The target is a lantibiotic ABC transporter ATP-binding protein from Eubacteriales.

Target sequence: MSSVLTANKVTKTFKQKKALDEVSMDIKKGDIYGLIGKNGAGKTTLIRIICGLAAPTGGDIKLFDSSDLVSARKEIGTVIESPAFYPNMTAKQNLMAQCKLMGVKNTKCIPKILHMVGLEGTDKKKAKNFSLGMKQRLAIALSLVGEPKFLVLDEPTNGLDPEGIKEIRELILTLNEKYEITVLISSHILSELSKIATRYGILHQGKLLEEFTEEDLWKKCSENQNGELDLESYFLQVIGGNRQ

Starting binder sequence: MSIDEKILKFRRRFFENGVHLQRPANPMAVEILEKIWERKKGNMSDPIGILEELVKALEEEKKKQ

The two are predicted to dock like this:
């Protein structure tokens, strides 16, 4: 399997504090990679470096086996922190605006993207009147303009109710399985992540403590009372052994 | 500064003001955004309004072609 992201000892220091401390990781084509960690573990810092919004203090990354990050990042769609959208525009108008910003002249992608994210029925509704879940779907839709090969989603279910979390999970799975998009998801909601992730990285206090596949997870975790893998107990076990 | 470096600089500026801007790869968008930035003297108090102005300007440039 070819690598979509290779991080080699990535370090980020702020005021002598290491937000990331020699993080090495590998995301392969076709992965749904679950980056697991508590708030403050370094997930957003790592994602900012991947997307070019921050520079590492040390180490390096490759994207699509290339050190030409400027070119490689053209193939990356991102949803980082607050959804970005034009509140006085409809979903279609938002996508049209994004096409203009990116220089995408063929707008036939817009009906396809609206279908992919489940917003095709919002023709008259302005984005400011969207639910939080609809706003998150719009943020994902905007990230799909330009047909990226890699999506980076920072806490994409944060703030959603249980139905909204399920809908975003199902969307991510569809994008990966049907549309063959490689996905990185940061999350602290481990029971939801375990339903879709194919690989995992455990980030704690700026260090990637473990990286393993879904298959390895079956060997590491016991099931909970609902017959689901208990990723949370395993996570706590891993970070409890690395208290620094 | 290359066009790609300018694009990342504006993405970072918008991000610092609470707006995550997808990569604006259109060189005309960067040129227009620089003009808006100069006119506003770097004021980012209304980042969405800046983006709306940019989109309108891009629409006007396309009609001239």
């Amino acid at each position: 399997m070819s690598s979509v992201l290779t991080a080699n000892k990535v370090t980020k220091t702020f005021k002598q504090k290491k937000a990331l401390d020699e993080v090495s990781m590998d995301i392969k084509k076709g992965d749904i990679y679950g980056l697991i960690g508590k708030n403050g573990a370094g997930k957003t810092t790592l994602i900012r470096i991947i997307c070019g919004l921050a520079a590492p203090t040390g180490g390096d990354i490759k994207l699509f086996d290339s050190s030409d990050l400027v070119s490689a990042r053209k193939e990356i769609g991102t949803v980082i922190e607050s959804p970005a959208f034009y509140p006085n525009m409809t979903a279609k108008q938002n996508l049209m605006a994004q096409c203009k910003l990116m220089g995408v002249k063929n707008t036939k992608c817009i009906p396809k993207i609206l279908h992919m994210v489940g917003l095709e029925g919002t023709d008259k509704k302005k984005a400011k009147n969207f639910s939080l879940g609809m706003k998150q779907r719009l943020a994902i839709a905007l990230s799909l303009v330009g047909e990226p090969k890699f999506l980076v989603l920072d806490e994409p279910t944060n703030g959603l109710d249980p139905e909204g979390i399920k809908e975003i999970r199902e969307l991510i799975l569809t994008l990966n399985e049907k549309y063959e998009i490689t996905v990185l998801i940061s999350s602290h909601i481990l029971s939801e992540l375990s339903k879709i992730a194919t690989r995992y990285g455990i980030l704690h206090q700026g260090k990637l403590l473990e990286e393993f596949t879904e298959e390895d997870l079956w060997k590491k975790c016991s099931e909970n009372q609902n017959g689901e893998l208990d990723l949370e107990s395993y996570f706590l076990q891993v970070i409890g052994g690395n208290r620094q | 500064m290359s066009i790609d470096e300018k694009i990342l600089k504006f993405r970072r500026r918008f991000f610092e003001n609470g707006v995550h801007l997808q990569r604006p790869a259109n060189p005309m968008a960067v040129e227009i955004l620089e003009k808006i930035w100069e006119r506003k003297k770097g004021n980012m108090s209304d980042p969405i309004g800046i983006l709306e102005e940019l989109v309108k300007a891009l629409e006007e440039e396309k009609k001239k072609q």

Nothing here rests on measurement; every structure and every effect on binding is predicted.

## Step 1: position 26

Where the binder has aspartate in place of Asn26, its predicted affinity climbs. Aspartate keeps the main-chain hydrogen bond with target Leu101 and the contact with Gly103, but loses a hydrogen bond to the backbone of target Lys100. These contacts do not explain the gain. The variant becomes the running best.

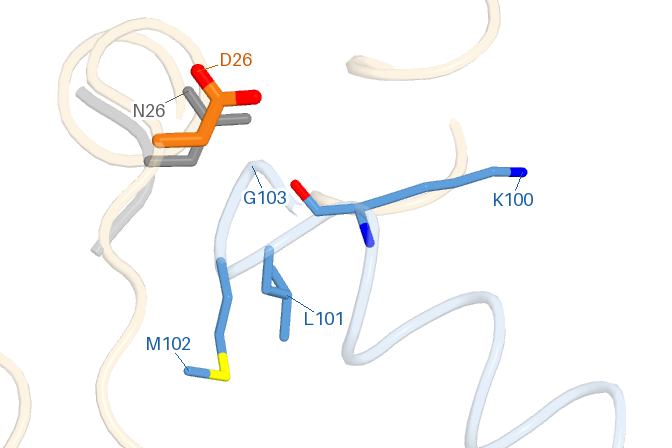
Aspartate (orange) in place of Asn26 (gray), with target Lys100, Leu101, Met102 and Gly103 in blue. In every panel, a dashed line is a polar contact in that particular model; the text follows the consensus of the predictions, so the two can differ.

## Step 2: position 18

With isoleucine in place of Gly18, the binder is predicted to fall far short of the running best. This loop glycine only grazes target Ser82, and the variant cannot be placed reliably on the target. The loop may need a conformation that glycine adopts more easily.

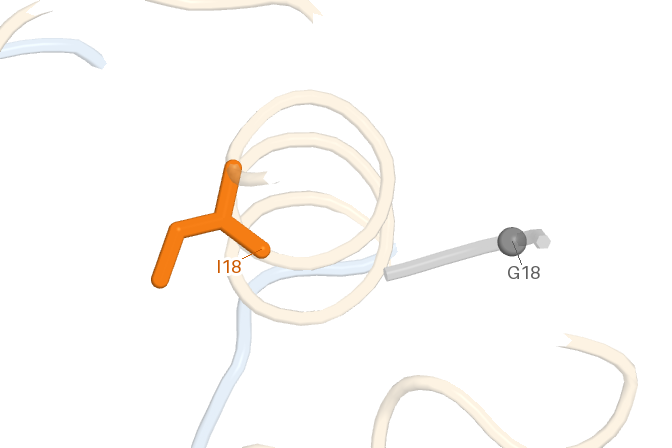
Isoleucine in place of Gly18, overlaid on the earlier pose, with no target residue near enough to show.

## Step 3: position 51

Given phenylalanine in place of Leu51, the binder is expected to bind far less readily. In binder helix 3, leucine rests against target Tyr86, while phenylalanine also reaches Phe85 and Leu101. Despite the added contacts, the ring may be too bulky to let the helix sit well.

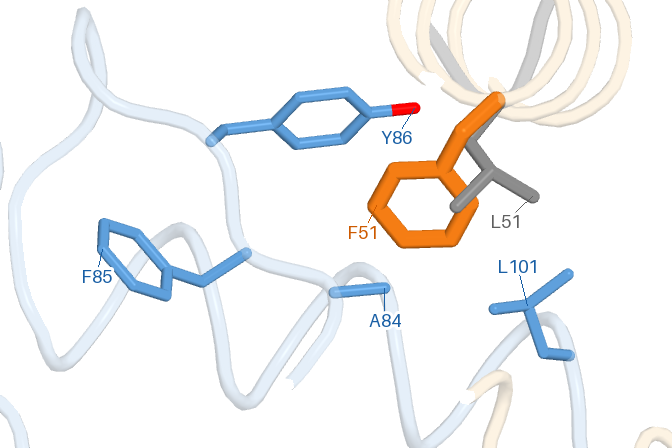
Phenylalanine in place of Leu51, with target Phe85, Tyr86 and Leu101.

## Step 4: position 59

The computed effect of glutamine in place of Glu59 is unfavorable for binding. This helix 3 residue still touches target Lys100, but the neutral amide cannot keep the salt bridge, which probably contributes to the decline. Binder Asp4 also loses its salt bridge with target Lys74.

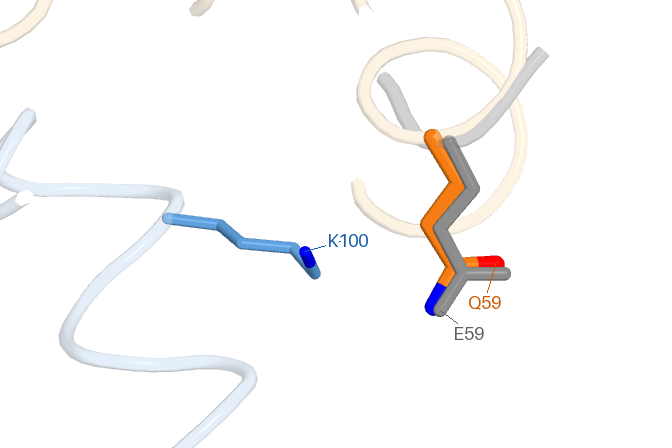
Glutamine in place of Glu59, with target Lys100.

## Step 5: position 22

Where leucine stands in place of Gln22, modelled affinity slips. This loop position retains contact with target Gln98 and Leu142, but loses Ser143 and its hydrogen bond to the Thr78 backbone. The site seems to prefer a side chain capable of hydrogen bonding.

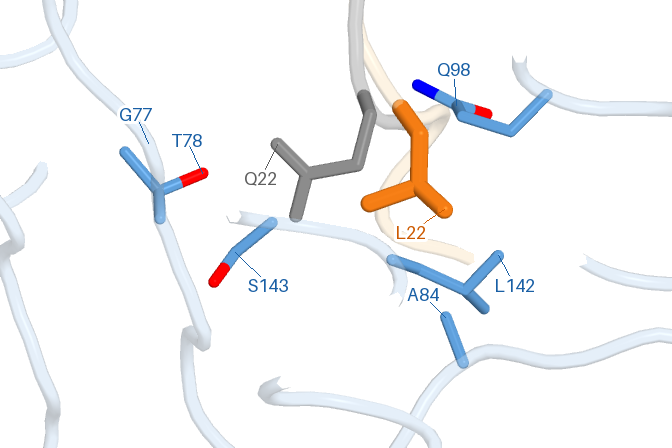
Leucine in place of Gln22, with target Thr78, Gln98, Leu142 and Ser143.

## Step 6: position 26

With serine in place of Asp26, the binder is predicted to outbind the running best by a wide margin. Serine keeps the main-chain bond with target Leu101, adds a hydroxyl bond to that residue's backbone, and touches Met102 instead of Gly103. Nearby, binder Gln22 now pairs its backbone with that of target Thr78. A smaller, uncharged residue may let the loop settle better. Ser26 is carried forward.

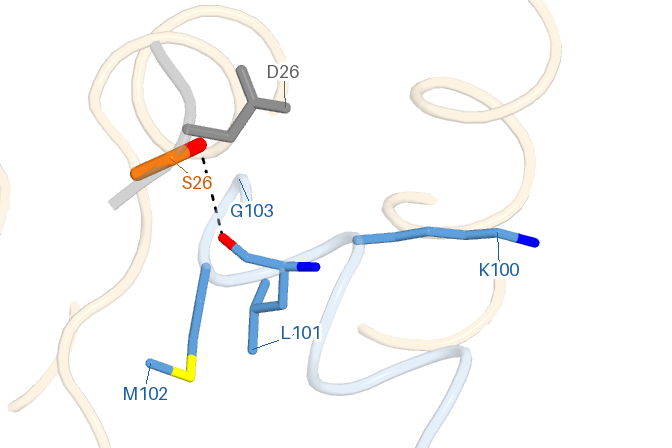
Serine in place of Asp26, with target Leu101, Met102 and Gly103.

## Step 7: position 54

Given isoleucine in place of Leu54, the binder is expected to bind about as before. Contact between this helix 3 position and target Leu101 becomes marginal, while binder Leu51 gains contact with that residue, perhaps compensating. Leu54 stays.

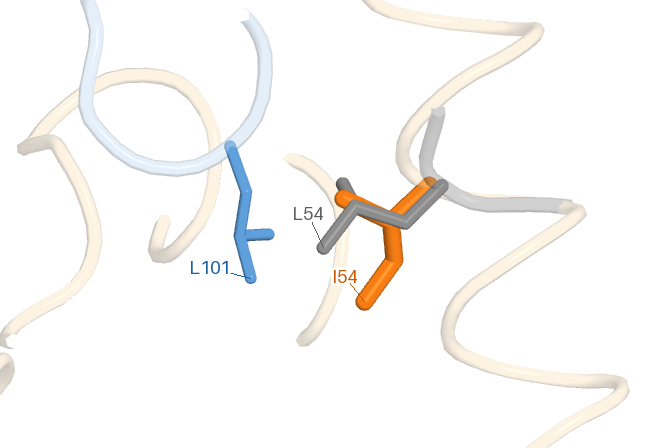
Isoleucine in place of Leu54, with target Leu101.

## Step 8: position 25

The predicted effect of leucine in place of Ala25 is favorable for binding. Both loop residues lie against target Leu101, which now also meets binder Val55 and Leu58, though it loses binder Ala29. The larger side chain plausibly helps enclose Leu101 in a hydrophobic cluster. Leu25 joins Ser26 in the running best.

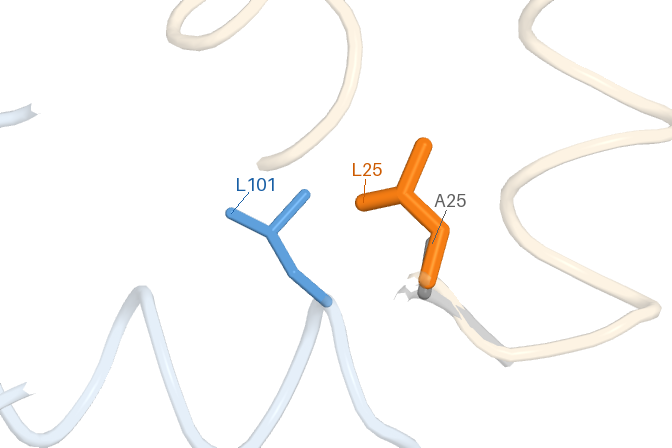
Leucine in place of Ala25, with target Leu101.

## Step 9: position 20

Where valine is put in place of His20, predicted affinity is essentially preserved. This loop position loses its side-chain hydrogen bond to target Thr78, but keeps contact with Ile80 and main-chain bonds with Ser82 and Ala84. Those retained interactions may matter more than the imidazole ring. His20 stays.

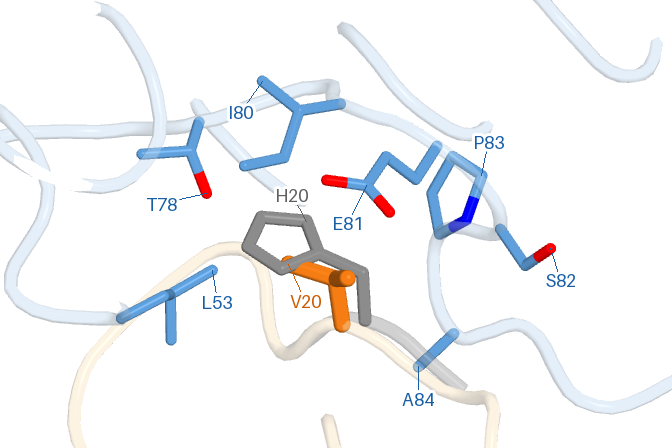
Valine in place of His20, with target Thr78, Ile80, Ser82 and Ala84.

## Step 10: position 23

With valine in place of Arg23, the modelled binder greatly underperforms the running best. From the loop, arginine hydrogen-bonds to the backbones of target Lys74, Ile76 and Val145, and lies against Ile76, Met102, Ser143 and Pro148. Valine touches target Gln98, Met102 and Ser143, but its short, nonpolar side chain makes none of those bonds, a likely cause of the drop.

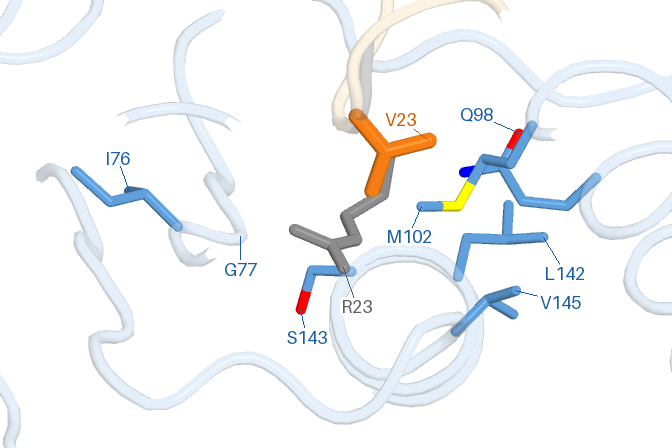
Valine in place of Arg23, with target Ile76, Gln98, Met102, Ser143 and Val145.

## Step 11: position 22

Carrying threonine in place of Gln22, the binder is predicted to bind much as before. Threonine retains the main-chain pairing with target Thr78, loses contact with Leu142, and trades a hydrogen bond to the Ala84 backbone for one to Gln98. Alongside the leucine result, this suggests that polarity matters more than length. Gln22 is kept.

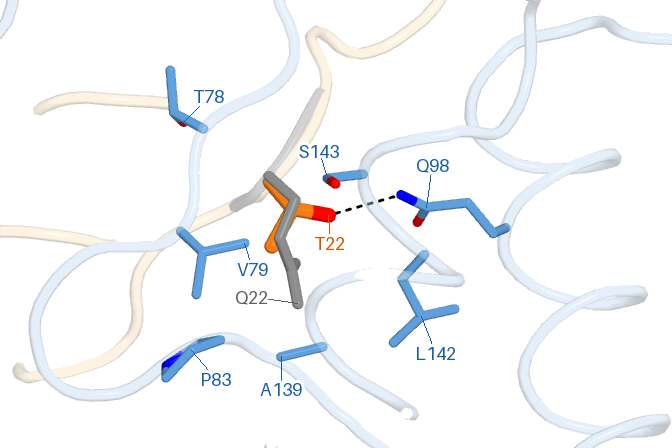
Threonine in place of Gln22, with target Thr78, Gln98, Leu142 and Ser143.

## Step 12: position 23

The modelled effect of glutamate in place of Arg23 is unfavorable for binding. Arginine's hydrogen bonds disappear, and glutamate only brushes target Val70, Arg73, Lys74 and Met102. A carboxylate cannot donate hydrogen bonds to backbone carbonyls, which probably makes it a poor fit here.

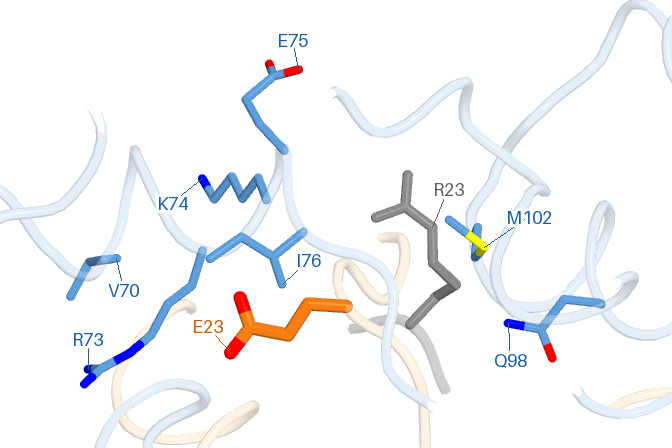
Glutamate in place of Arg23, with target Val70, Arg73, Lys74 and Met102.

## Step 13: position 26

Where glycine sits in place of Ser26, computed affinity holds about level. The main-chain bond with target Leu101 survives, while the hydroxyl bond and the Met102 contact go. Serine's advantage may therefore owe more to small size than to its hydroxyl. Ser26 remains.

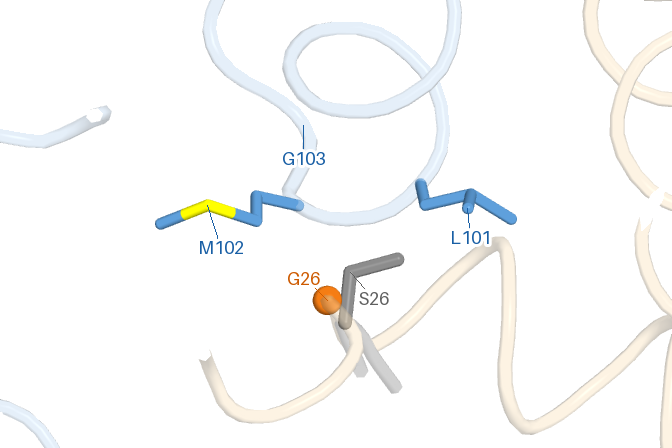
Glycine in place of Ser26, with target Leu101, Met102 and Gly103.

## Step 14: position 54

With methionine in place of Leu54, the binder is predicted to roughly match the running best. Methionine meets target Leu101 as leucine does, and binder Ala29 regains contact there. The position appears to accept several aliphatic shapes, and Leu54 is retained.

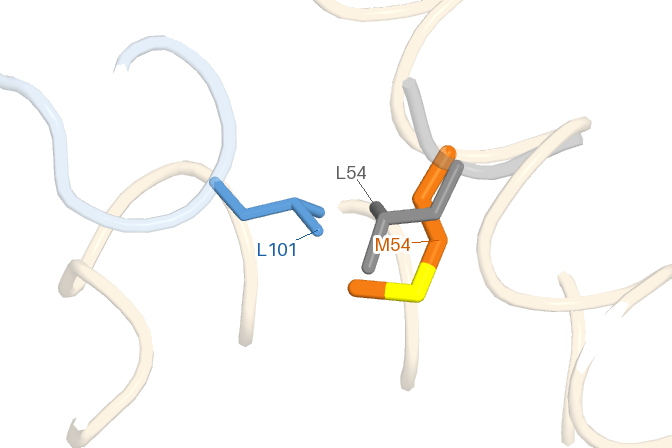
Methionine in place of Leu54, with target Leu101.

## Step 15: position 20

Given asparagine in place of His20, the binder is expected to bind about as readily as before. Asparagine exchanges the hydrogen bond to target Thr78 for one to the Glu81 backbone. Contact with target Ile80 and main-chain bonds with Ser82 and Ala84 persist, and may again suffice. The substitution is not adopted.

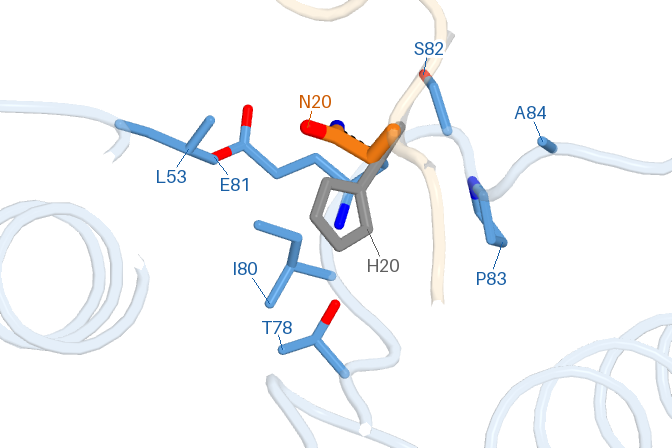
Asparagine in place of His20, with target Ile80, Glu81, Ser82 and Ala84.

## Step 16: position 23

The predicted effect of proline in place of Arg23 is strongly unfavorable for binding. Arginine's network gives way to glancing contact with target Arg73 and Ile76, and binder His20 loses its main-chain bond with target Ser82. Proline's rigid ring may distort the loop as well as removing an anchor.

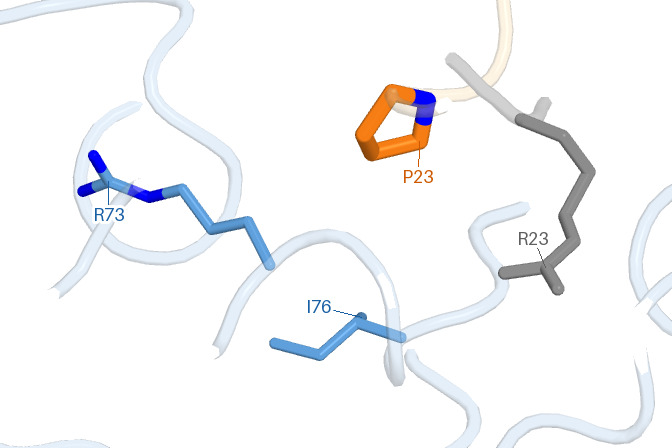
Proline in place of Arg23, with the earlier binder overlaid on the new pose beside target Arg73 and Ile76.

## Step 17: position 23

Where tyrosine is used in place of Arg23, predicted affinity falls. The ring leans against target Arg73 and Lys74 without reproducing arginine's bonds to the target backbone. Bulk and a hydroxyl seem unable to stand in for the guanidinium group.

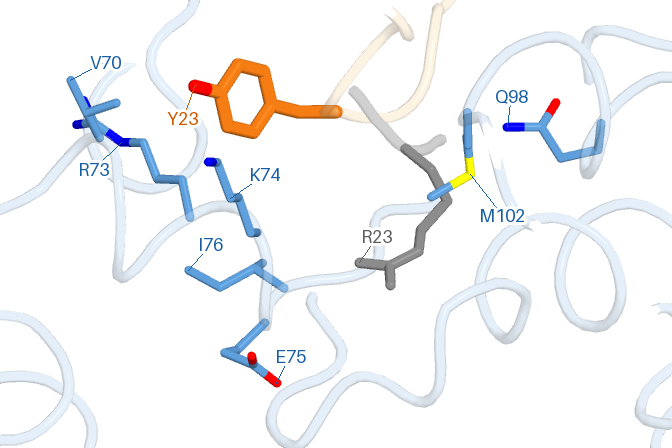
Tyrosine in place of Arg23, with target Arg73, Lys74 and Ile76.

## Step 18: position 20

With glutamine in place of His20, modelled binding is on a par with the running best. Glutamine keeps the hydrogen bond to target Thr78 and the main-chain bonds with Ser82 and Ala84. An added bond to the target's Ile80 backbone brings no evident benefit, and His20 stays.

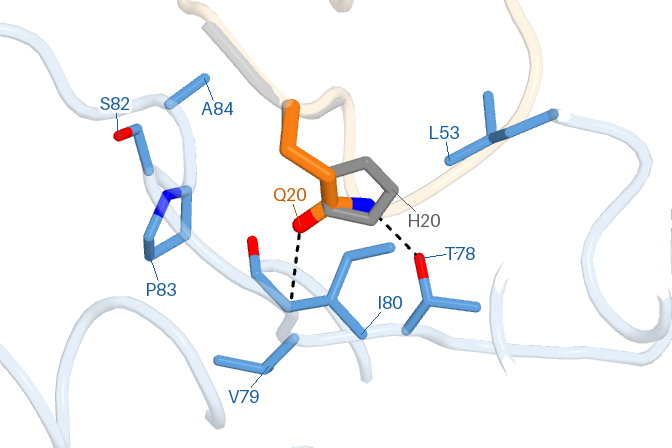
Glutamine in place of His20, with target Thr78, Ile80, Ser82 and Ala84.

## What the predictions favor

The best design overall has leucine in place of Ala25 and serine in place of Asn26. It is predicted to bind far better than the starting binder, and its interface is modelled with confidence.

Final sequence: MSIDEKILKFRRRFFENGVHLQRPLSPMAVEILEKIWERKKGNMSDPIGILEELVKALEEEKKKQ

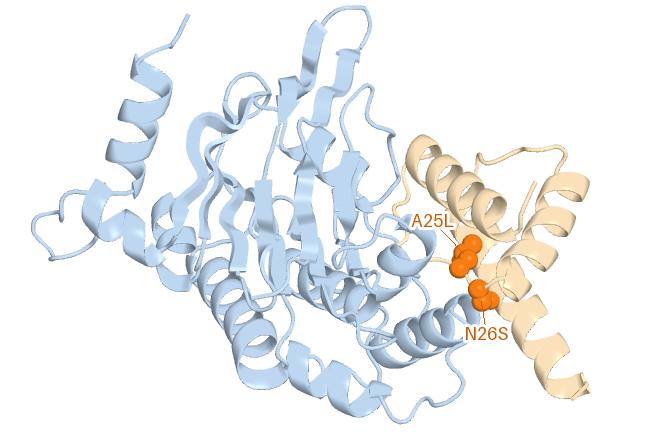
The final complex, with the target in pale blue, the binder in pale orange, and binder Leu25 and Ser26 as orange spheres.

The predictions favor a binder loop that hydrogen-bonds to the target's backbone. Arg23 appears central, outperforming every replacement tried. Position 22 suits a polar residue, glutamine or threonine, and position 26 a small one, serine or glycine. Position 20 bonds through its main chain and accepts histidine, valine, asparagine or glutamine.

Around target Leu101, they favor aliphatic side chains: leucine at binder position 25 and leucine, isoleucine or methionine at 54, alongside Val55 and Leu58. Helix 3 also does better with Leu51 against target Tyr86 and Glu59 paired with target Lys100. In binder helix 1, Arg11, Arg12 and Phe15 meet target Leu53, though no substitution tests their importance.

The substitutions most to be avoided, by these predictions, are isoleucine at 18, phenylalanine at 51, and valine or proline at 23. Glutamate or tyrosine at 23, leucine at 22 and glutamine at 59 carry smaller but clear predicted penalties.